# Fitting a nanobody to the charged surface of DivK

How do you grip a protein surface that is already comfortable in water? This site on DivK, a bacterial response regulator, mixes acidic and basic side chains with a few hydrophobic ones, spread over helices, strands and loops. Every polar group a binder covers gives up contact with water and needs something in return.

The target is DivK: MPKVLLVEDNEMNRDMLSRRLKRKGFDILIAVDGGQGVEMAHAESPDLILMDMSLPVKDGWTATRELKADDATKHIPVIALTAHAMSGDREQALEAGCDDYDTKPIELPRLLSKIETLLS

The starting binder is a 118-residue nanobody: EVQLVESGGGLVQPGGSLTLSCAASGSDFIINRMAWYRQAPGKKRELVAGISFSGSKNYMDSVKGRFTISRDNAKNSVYLQMNSLRAEDTAVYYCAAHVFGIEAKHYWGQGTLVTVSS

The two are predicted to dock like this:
Amino acid sequence: MPKVLLVEDNEMNRDMLSRRLKRKGFDILIAVDGGQGVEMAHAESPDLILMDMSLPVKDGWTATRELKADDATKHIPVIALTAHAMSGDREQALEAGCDDYDTKPIELPRLLSKIETLLS
Amino acid sequence: EVQLVESGGGLVQPGGSLTLSCAASGSDFIINRMAWYRQAPGKKRELVAGISFSGSKNYMDSVKGRFTISRDNAKNSVYLQMNSLRAEDTAVYYCAAHVFGIEAKHYWGQGTLVTVSS
């Protein structure tokens, strides 16, 4: 069962997305801020990370850069979840080293397609 | 739209080597992950090797130590160096690319045949 780390500070967003992904056969780990996300990536070795970019304390861009700079975690695919699909978000995701990005509110079929591609 | 063109396939003896190449062309795209798949007659298509934009690599178990994937981001190209070839490596090899963006877009090449026989 693929292990997916969801990094999201909003409880309703976490609960909704994690439940939908669990129904699709994923094992979901939850982190509530970027620092916890980095720690759990090391401790749990997830197969993929869904990173909300608007996180408190340590934002998702910073967390992703840390993950991609570290030999122990840089291989883990990261999908950025952003509030808008603006050109600035695309460039920022690429610069941070994200493997893809998507927008909120989540369109699950599209997100699942990206997850499946990166896990294959 | 992205087009993928494979080259480098052919007939080779067991123990030999081949280099497969795949070049992506099109307008205004960034390719995040590229991969090589293969399909032998009567078998399912299987992942051989993949490489991310940052250079992280993965391989199927049976090719580890024999095949090397690499990429040239400036040329939007991916390569598969195949050494110590075996009859079981005979297949049509396909290049695949995942385009970075909101739309989940995945592209395939038309395939290049690799035949390993004496």

All structures and outcomes here are computed predictions, untested at the bench. Numbering runs sequentially along each chain, with no antibody scheme.

At the start, the binder relies on two of its three binding loops. CDR1 touches target L94, D99 and S120, while CDR3 lies against target residues 100 to 103 and the neighbouring helices. Each mutant is built on the best design so far, the incumbent, and compared with it.

## 1. F100->Y

In which direction does F100->Y push binding?

Prediction: Downward. In CDR3, F100 nestles among target R90, A93, L94 and D99 through Y101. Tyrosine adds only a hydroxyl, yet the mutant has no reliable modelled position. The niche may lack room or a partner for that polar group.

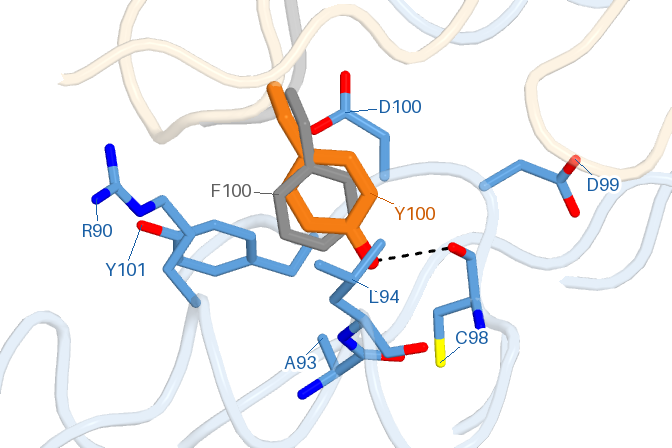
Binder edit F100->Y, with the old side chain in gray, the new in orange, and target residues including R90, L94 and Y101 in blue. In every panel, a dashed line is a polar contact in that particular model; only those that persist from model to model count as bonds in the text.

## 2. G101->F

Where does the G101->F mutant land relative to the incumbent?

Prediction: Below it. The backbone of binder G101 hydrogen-bonds to target D100 and K114. The mutant's placement is uncertain, but such a close approach probably leaves too little space for a ring.

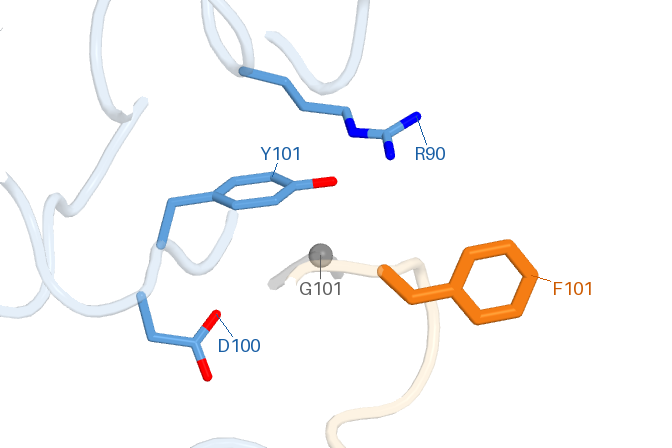
G101->F beside target R90, D100 and Y101.

## 3. N32->R and R33->E

Is the pair N32->R and R33->E deleterious to binding?

Prediction: Yes, deleterious. In CDR1, N32 and R33 hydrogen-bond to the target backbone at D99 and S120, respectively. No dependable complex emerges for the mutant. Arginine is much longer than asparagine, and glutamate cannot replace arginine as a hydrogen-bond donor, so either edit could be responsible.

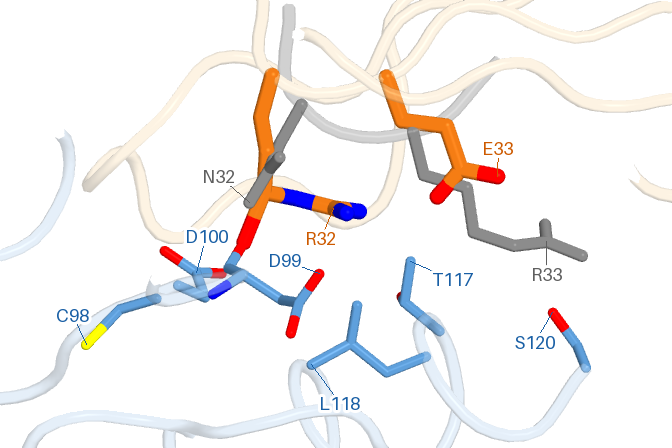
N32->R and R33->E near target D99, D100, T117 and S120.

## 4. I102->P

Is binding better after I102->P, or not?

Prediction: Not. It's worse. I102 in CDR3 rests against target Y101, D102, T103 and R110, and its backbone hydrogen-bonds to R110 and K114. Proline restricts the backbone and lacks an amide hydrogen, which may explain why the mutant finds no clear fit.

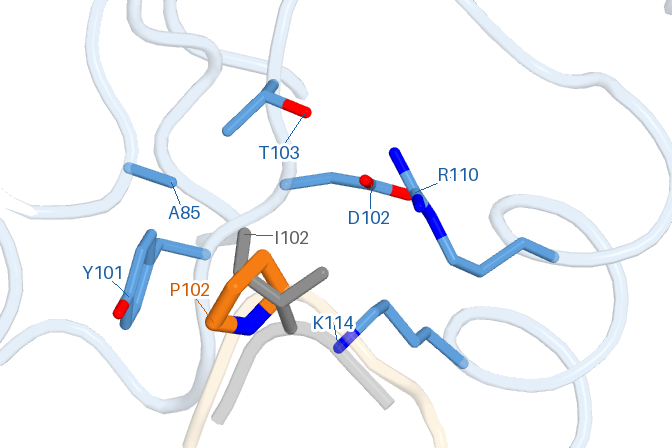
I102->P with target Y101, T103, R110 and K114.

## 5. F53->Y and I102->T

Would I regret ordering F53->Y with I102->T?

Prediction: Probably; binding gets worse. F53 in CDR2 has no consistent target contact at this stage, whereas binder I102 is well packed. Suspicion falls on the smaller, more polar threonine, but paired edits and an uncertain complex leave the cause open.

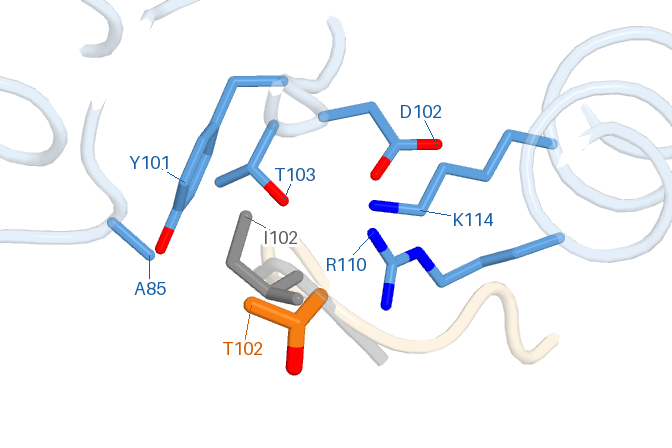
I102->T with target Y101, D102, T103 and R110.

## 6. S56->H and F100->M

In which direction do S56->H and F100->M push binding?

Prediction: Upward. In CDR2, S56 only grazes target K74 and H75, while histidine leans on P77. Binder M100 keeps the contacts with target R90, D99, D100 and Y101, giving up A93 and L94. Elsewhere, binder D28 gains a backbone hydrogen bond to target R90, though it also nears the like-charged E91.

The credit cannot be divided between the edits. Both enter the new incumbent.

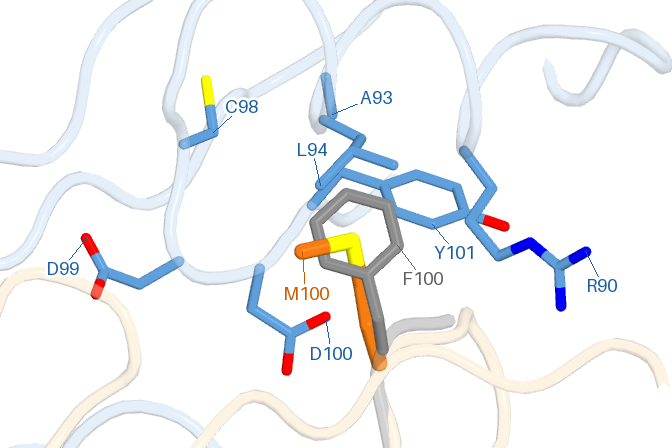
F100->M among target R90, L94, D99, D100 and Y101.

## 7. D28->Q and M100->D

Where does the mutant with D28->Q and M100->D land?

Prediction: Far below the incumbent. Glutamine removes the charge behind binder D28's salt bridge to target R90. Aspartate replaces a nonpolar side chain beside target D99 and D100, inviting repulsion. Both are plausible costs, though there is no trustworthy mutant structure to inspect.

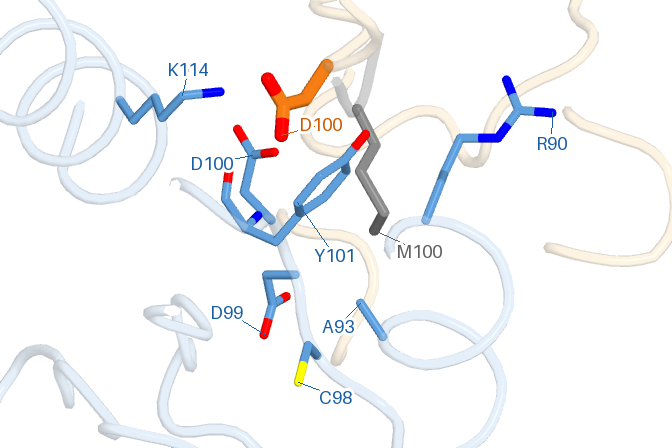
M100->D laid onto the earlier design's pose, near target R90, D99 and D100.

## 8. R33->F

Is R33->F deleterious to binding?

Prediction: Yes, severely. Binder R33 lies along target T117, L118 and S120, hydrogen-bonding to the backbone of T117 and S120. Phenylalanine's ring cannot make those bonds, a likely reason the mutant has no settled position.

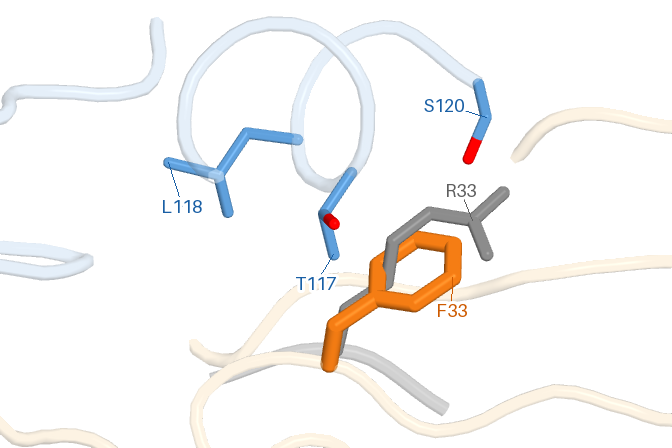
R33->F beside target T117, L118 and S120.

## 9. S52->V and M100->H

Is binding better after S52->V and M100->H, or not?

Prediction: Not. It's far worse. S52 in CDR2 only brushes target P77, D99 and L118, while binder M100 fits against the target strand. Branched valine might crowd its neighbours, or polar histidine might suit methionine's niche poorly. The modelled complex is too uncertain to say.

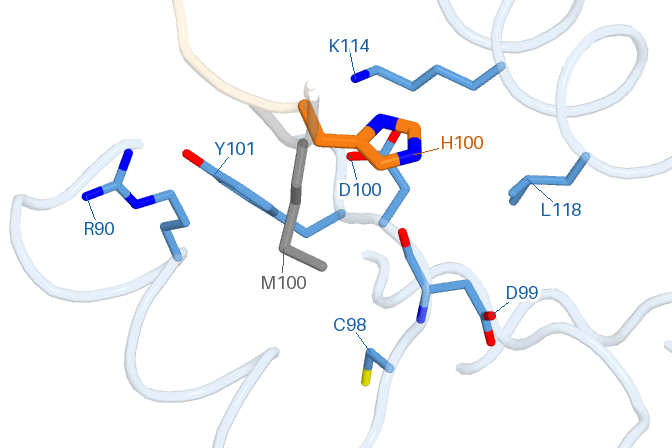
M100->H laid onto the earlier design's pose, with target R90, D99, D100 and Y101.

## 10. N58->Q

Is N58->Q something I'd regret ordering?

Prediction: Probably; binding gets worse. N58 in CDR2 touches target S120, the last residue of the chain, and hydrogen-bonds to its backbone. Glutamine carries the same amide one carbon farther out, which may spoil that geometry, although the mutant cannot be placed reliably.

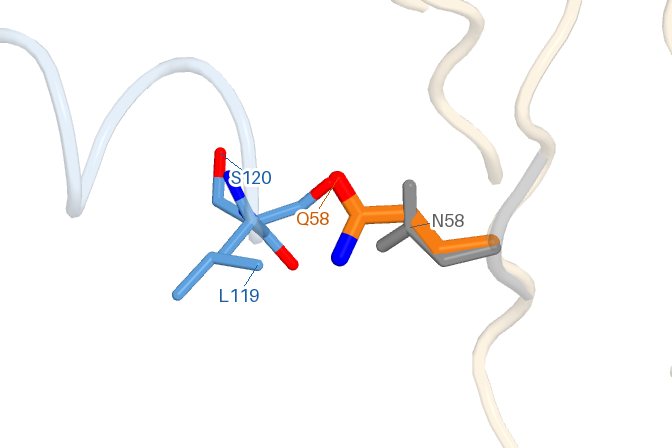
N58->Q laid onto the earlier design's pose, beside target L119 and S120.

## 11. N32->S

In which direction does N32->S push binding?

Prediction: Sharply upward. Serine keeps the hydrogen bond to the backbone of target D99, though it only touches D100, to which asparagine hydrogen-bonds. The gains appear in CDR2: binder F53 now meets target D99 through packing and a backbone hydrogen bond, and binder S54 rests against target K68.

A smaller residue in one loop may let the next loop settle closer. S32 joins the incumbent.

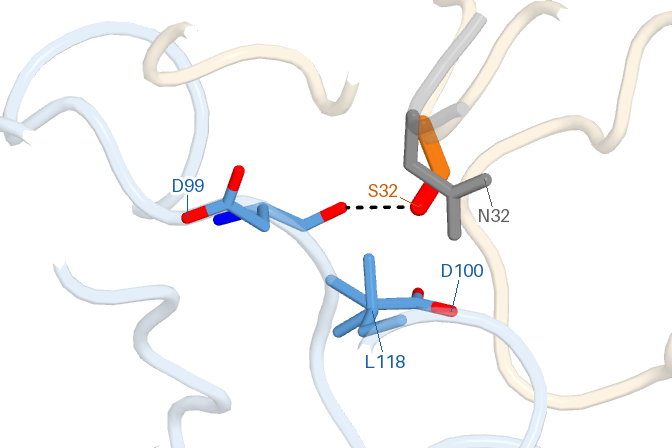
N32->S with target D99, D100 and L118.

## 12. I30->D

Where does the I30->D mutant land relative to the incumbent?

Prediction: On par. I30 in CDR1 sits against target R90 and L94. Aspartate still touches L94 and forms a salt bridge with R90, perhaps just repaying the cost of taking a charge partly out of water. The incumbent keeps I30.

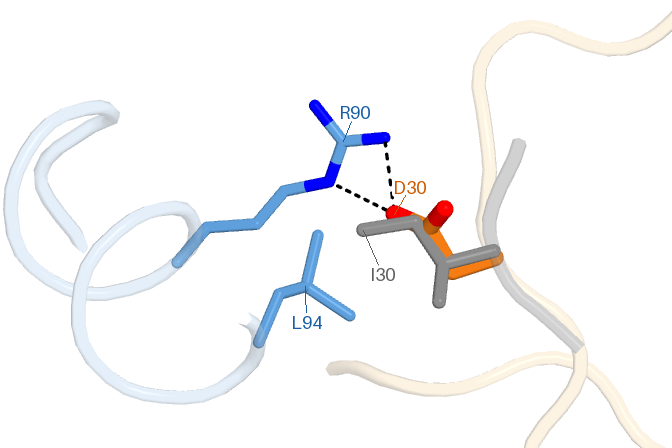
I30->D beside target R90 and L94.

## 13. S54->M

Is S54->M deleterious to binding?

Prediction: Yes, strongly. Binder S54 hydrogen-bonds to target K68 and D99, with a further backbone bond to D99. Methionine trades these for a contact with target G97, and binder R33 loses hold of target T117. Hydrophobic bulk seems a poor substitute for a well-placed hydroxyl.

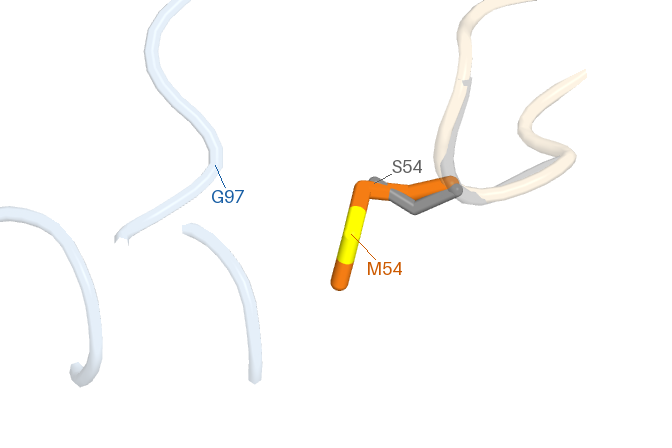
S54->M near target G97, with the old binder laid onto the new pose.

## 14. G101->S

Is binding better after G101->S, or not?

Prediction: Better, yes. Serine keeps the backbone hydrogen bond to target K114 and loses the one to D100, while binder E103 gains a salt bridge with target R110. A small side chain may adjust the shape of CDR3 where phenylalanine would crowd it. S101 is carried forward.

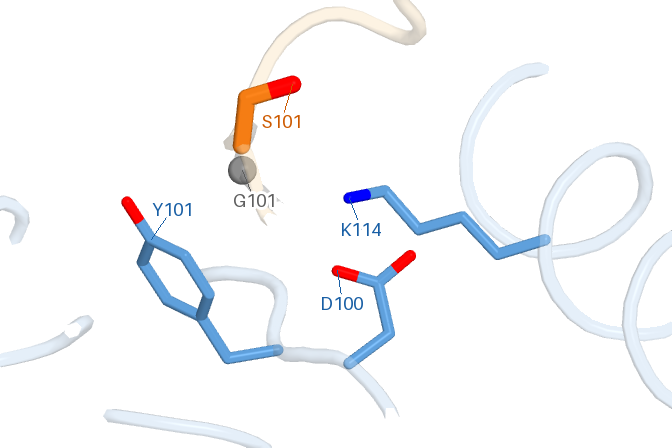
G101->S with target D100, Y101 and K114.

## 15. S52->N and S54->G

Would I regret ordering S52->N with S54->G?

Prediction: Probably; binding weakens. Binder S52 now hydrogen-bonds to target D99, but asparagine bonds to the backbone of target L118 instead. Glycine keeps only position 54's backbone bond to D99, and binder F53 stops packing against that aspartate. Together, the edits appear to loosen the network around it.

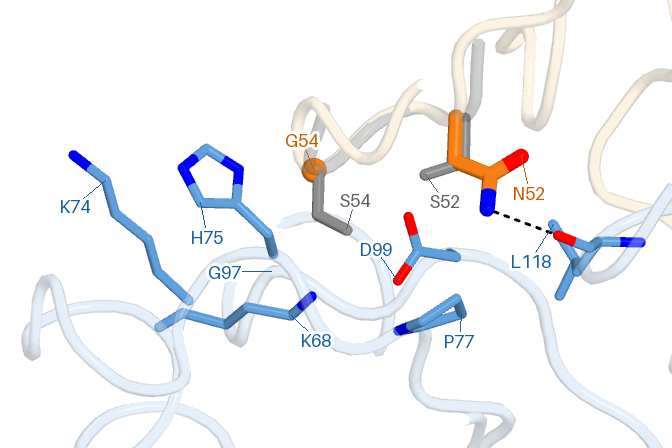
S52->N and S54->G near target K68, H75, D99 and L118.

## 16. S54->E

In which direction does S54->E push binding?

Prediction: Steeply downward. Serine's bonds to target K68, H75 and D99 disappear, the binder shifts, and glutamate merely skims target L94, E95 and G97. As with methionine, length may be the problem, here probably compounded by repulsion from D99.

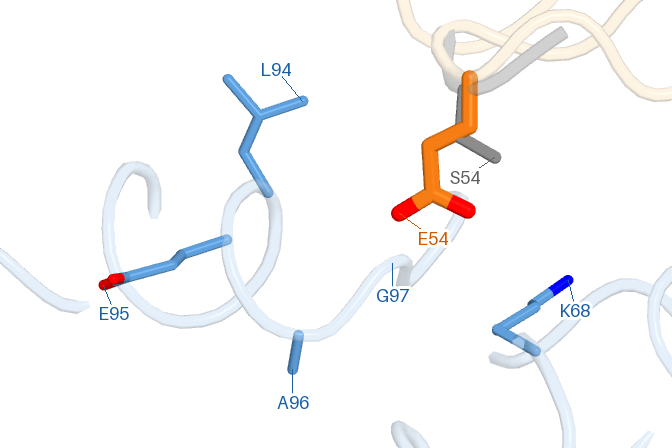
S54->E with target K68, L94, E95 and G97, with the old binder laid onto the new pose.

## 17. H56->G

Where does the H56->G mutant land?

Prediction: Far below the incumbent. Glycine loses histidine's contact with target P77 and hardly reaches K74. Farther away, binder D28 and R33 lose hydrogen bonds to target R90 and T117, respectively. The ring seems to help position the whole binder, though added loop flexibility could also matter.

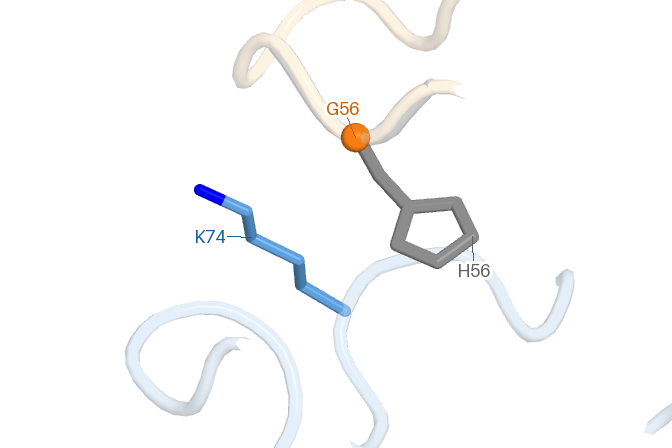
H56->G near target K74, with the old binder laid onto the new pose.

## 18. F53->V

Is F53->V deleterious to binding?

Prediction: Yes, very. Binder F53, initially without a steady partner, now lies against target L94 and D99. Valine scarcely reaches them, and CDR1 contacts rearrange, costing binder D28 its salt bridge with target R90. A residue's role can evidently change as its neighbours do.

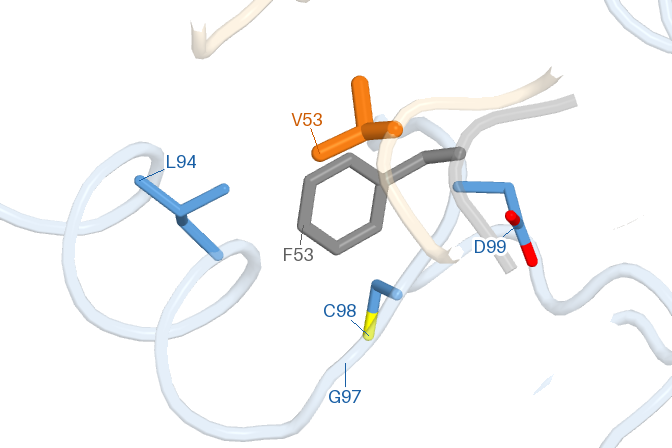
F53->V with target L94, G97, C98 and D99.

## 19. N58->R

Is binding better after N58->R, or not?

Prediction: Not better; about the same. Binder N58 by now simply touches target S120. Arginine keeps that contact and hydrogen-bonds to the backbone of target L119. The contacts do not explain why this brings no gain, or why glutamine fares worse in an earlier background. N58 stays.

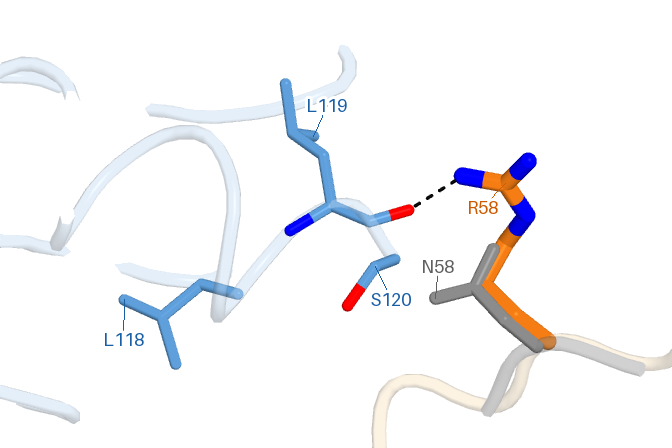
N58->R beside target L118, L119 and S120.

## What DivK wants from a binder

The best design is mutant 14, which carries N32->S, S56->H, F100->M and G101->S and is predicted to bind far better than the start.

Its sequence is: EVQLVESGGGLVQPGGSLTLSCAASGSDFIISRMAWYRQAPGKKRELVAGISFSGHKNYMDSVKGRFTISRDNAKNSVYLQMNSLRAEDTAVYYCAAHVMSIEAKHYWGQGTLVTVSS

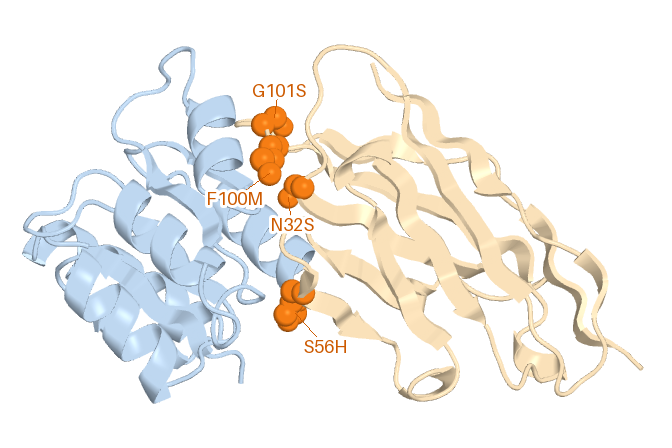
The final complex, with DivK in pale blue, the binder in pale orange and the side chains that differ from the start as orange spheres.

The predictions favor small hydrogen-bonding side chains around target D99, namely serines at binder positions 32, 52 and 54. Beside them, they favor rings with enough reach to pack, with binder F53 on target L94 and D99, and binder H56 on target P77. Binder R33 supplies hydrogen-bond donors for the backbone at the target's C-terminal end.

In CDR3, the modelled preference is for a nonpolar residue at 100, a small one at 101 and a hydrophobic one at 102. Methionine, serine and isoleucine fill those roles, while binder E103 pairs with target R110. There is some freedom elsewhere, as binder position 30 accepts aspartate and 58 accepts arginine.

The predictions argue against long side chains at binder position 54, trimming the rings at 53 or 56, phenylalanine at 33 or 101, tyrosine at 100 and proline at 102. Aspartate and histidine at 100 are also suspect, though each appears only alongside another edit. Charged as this surface is, the predicted gains come from uncharged replacements that seem to fit it more closely.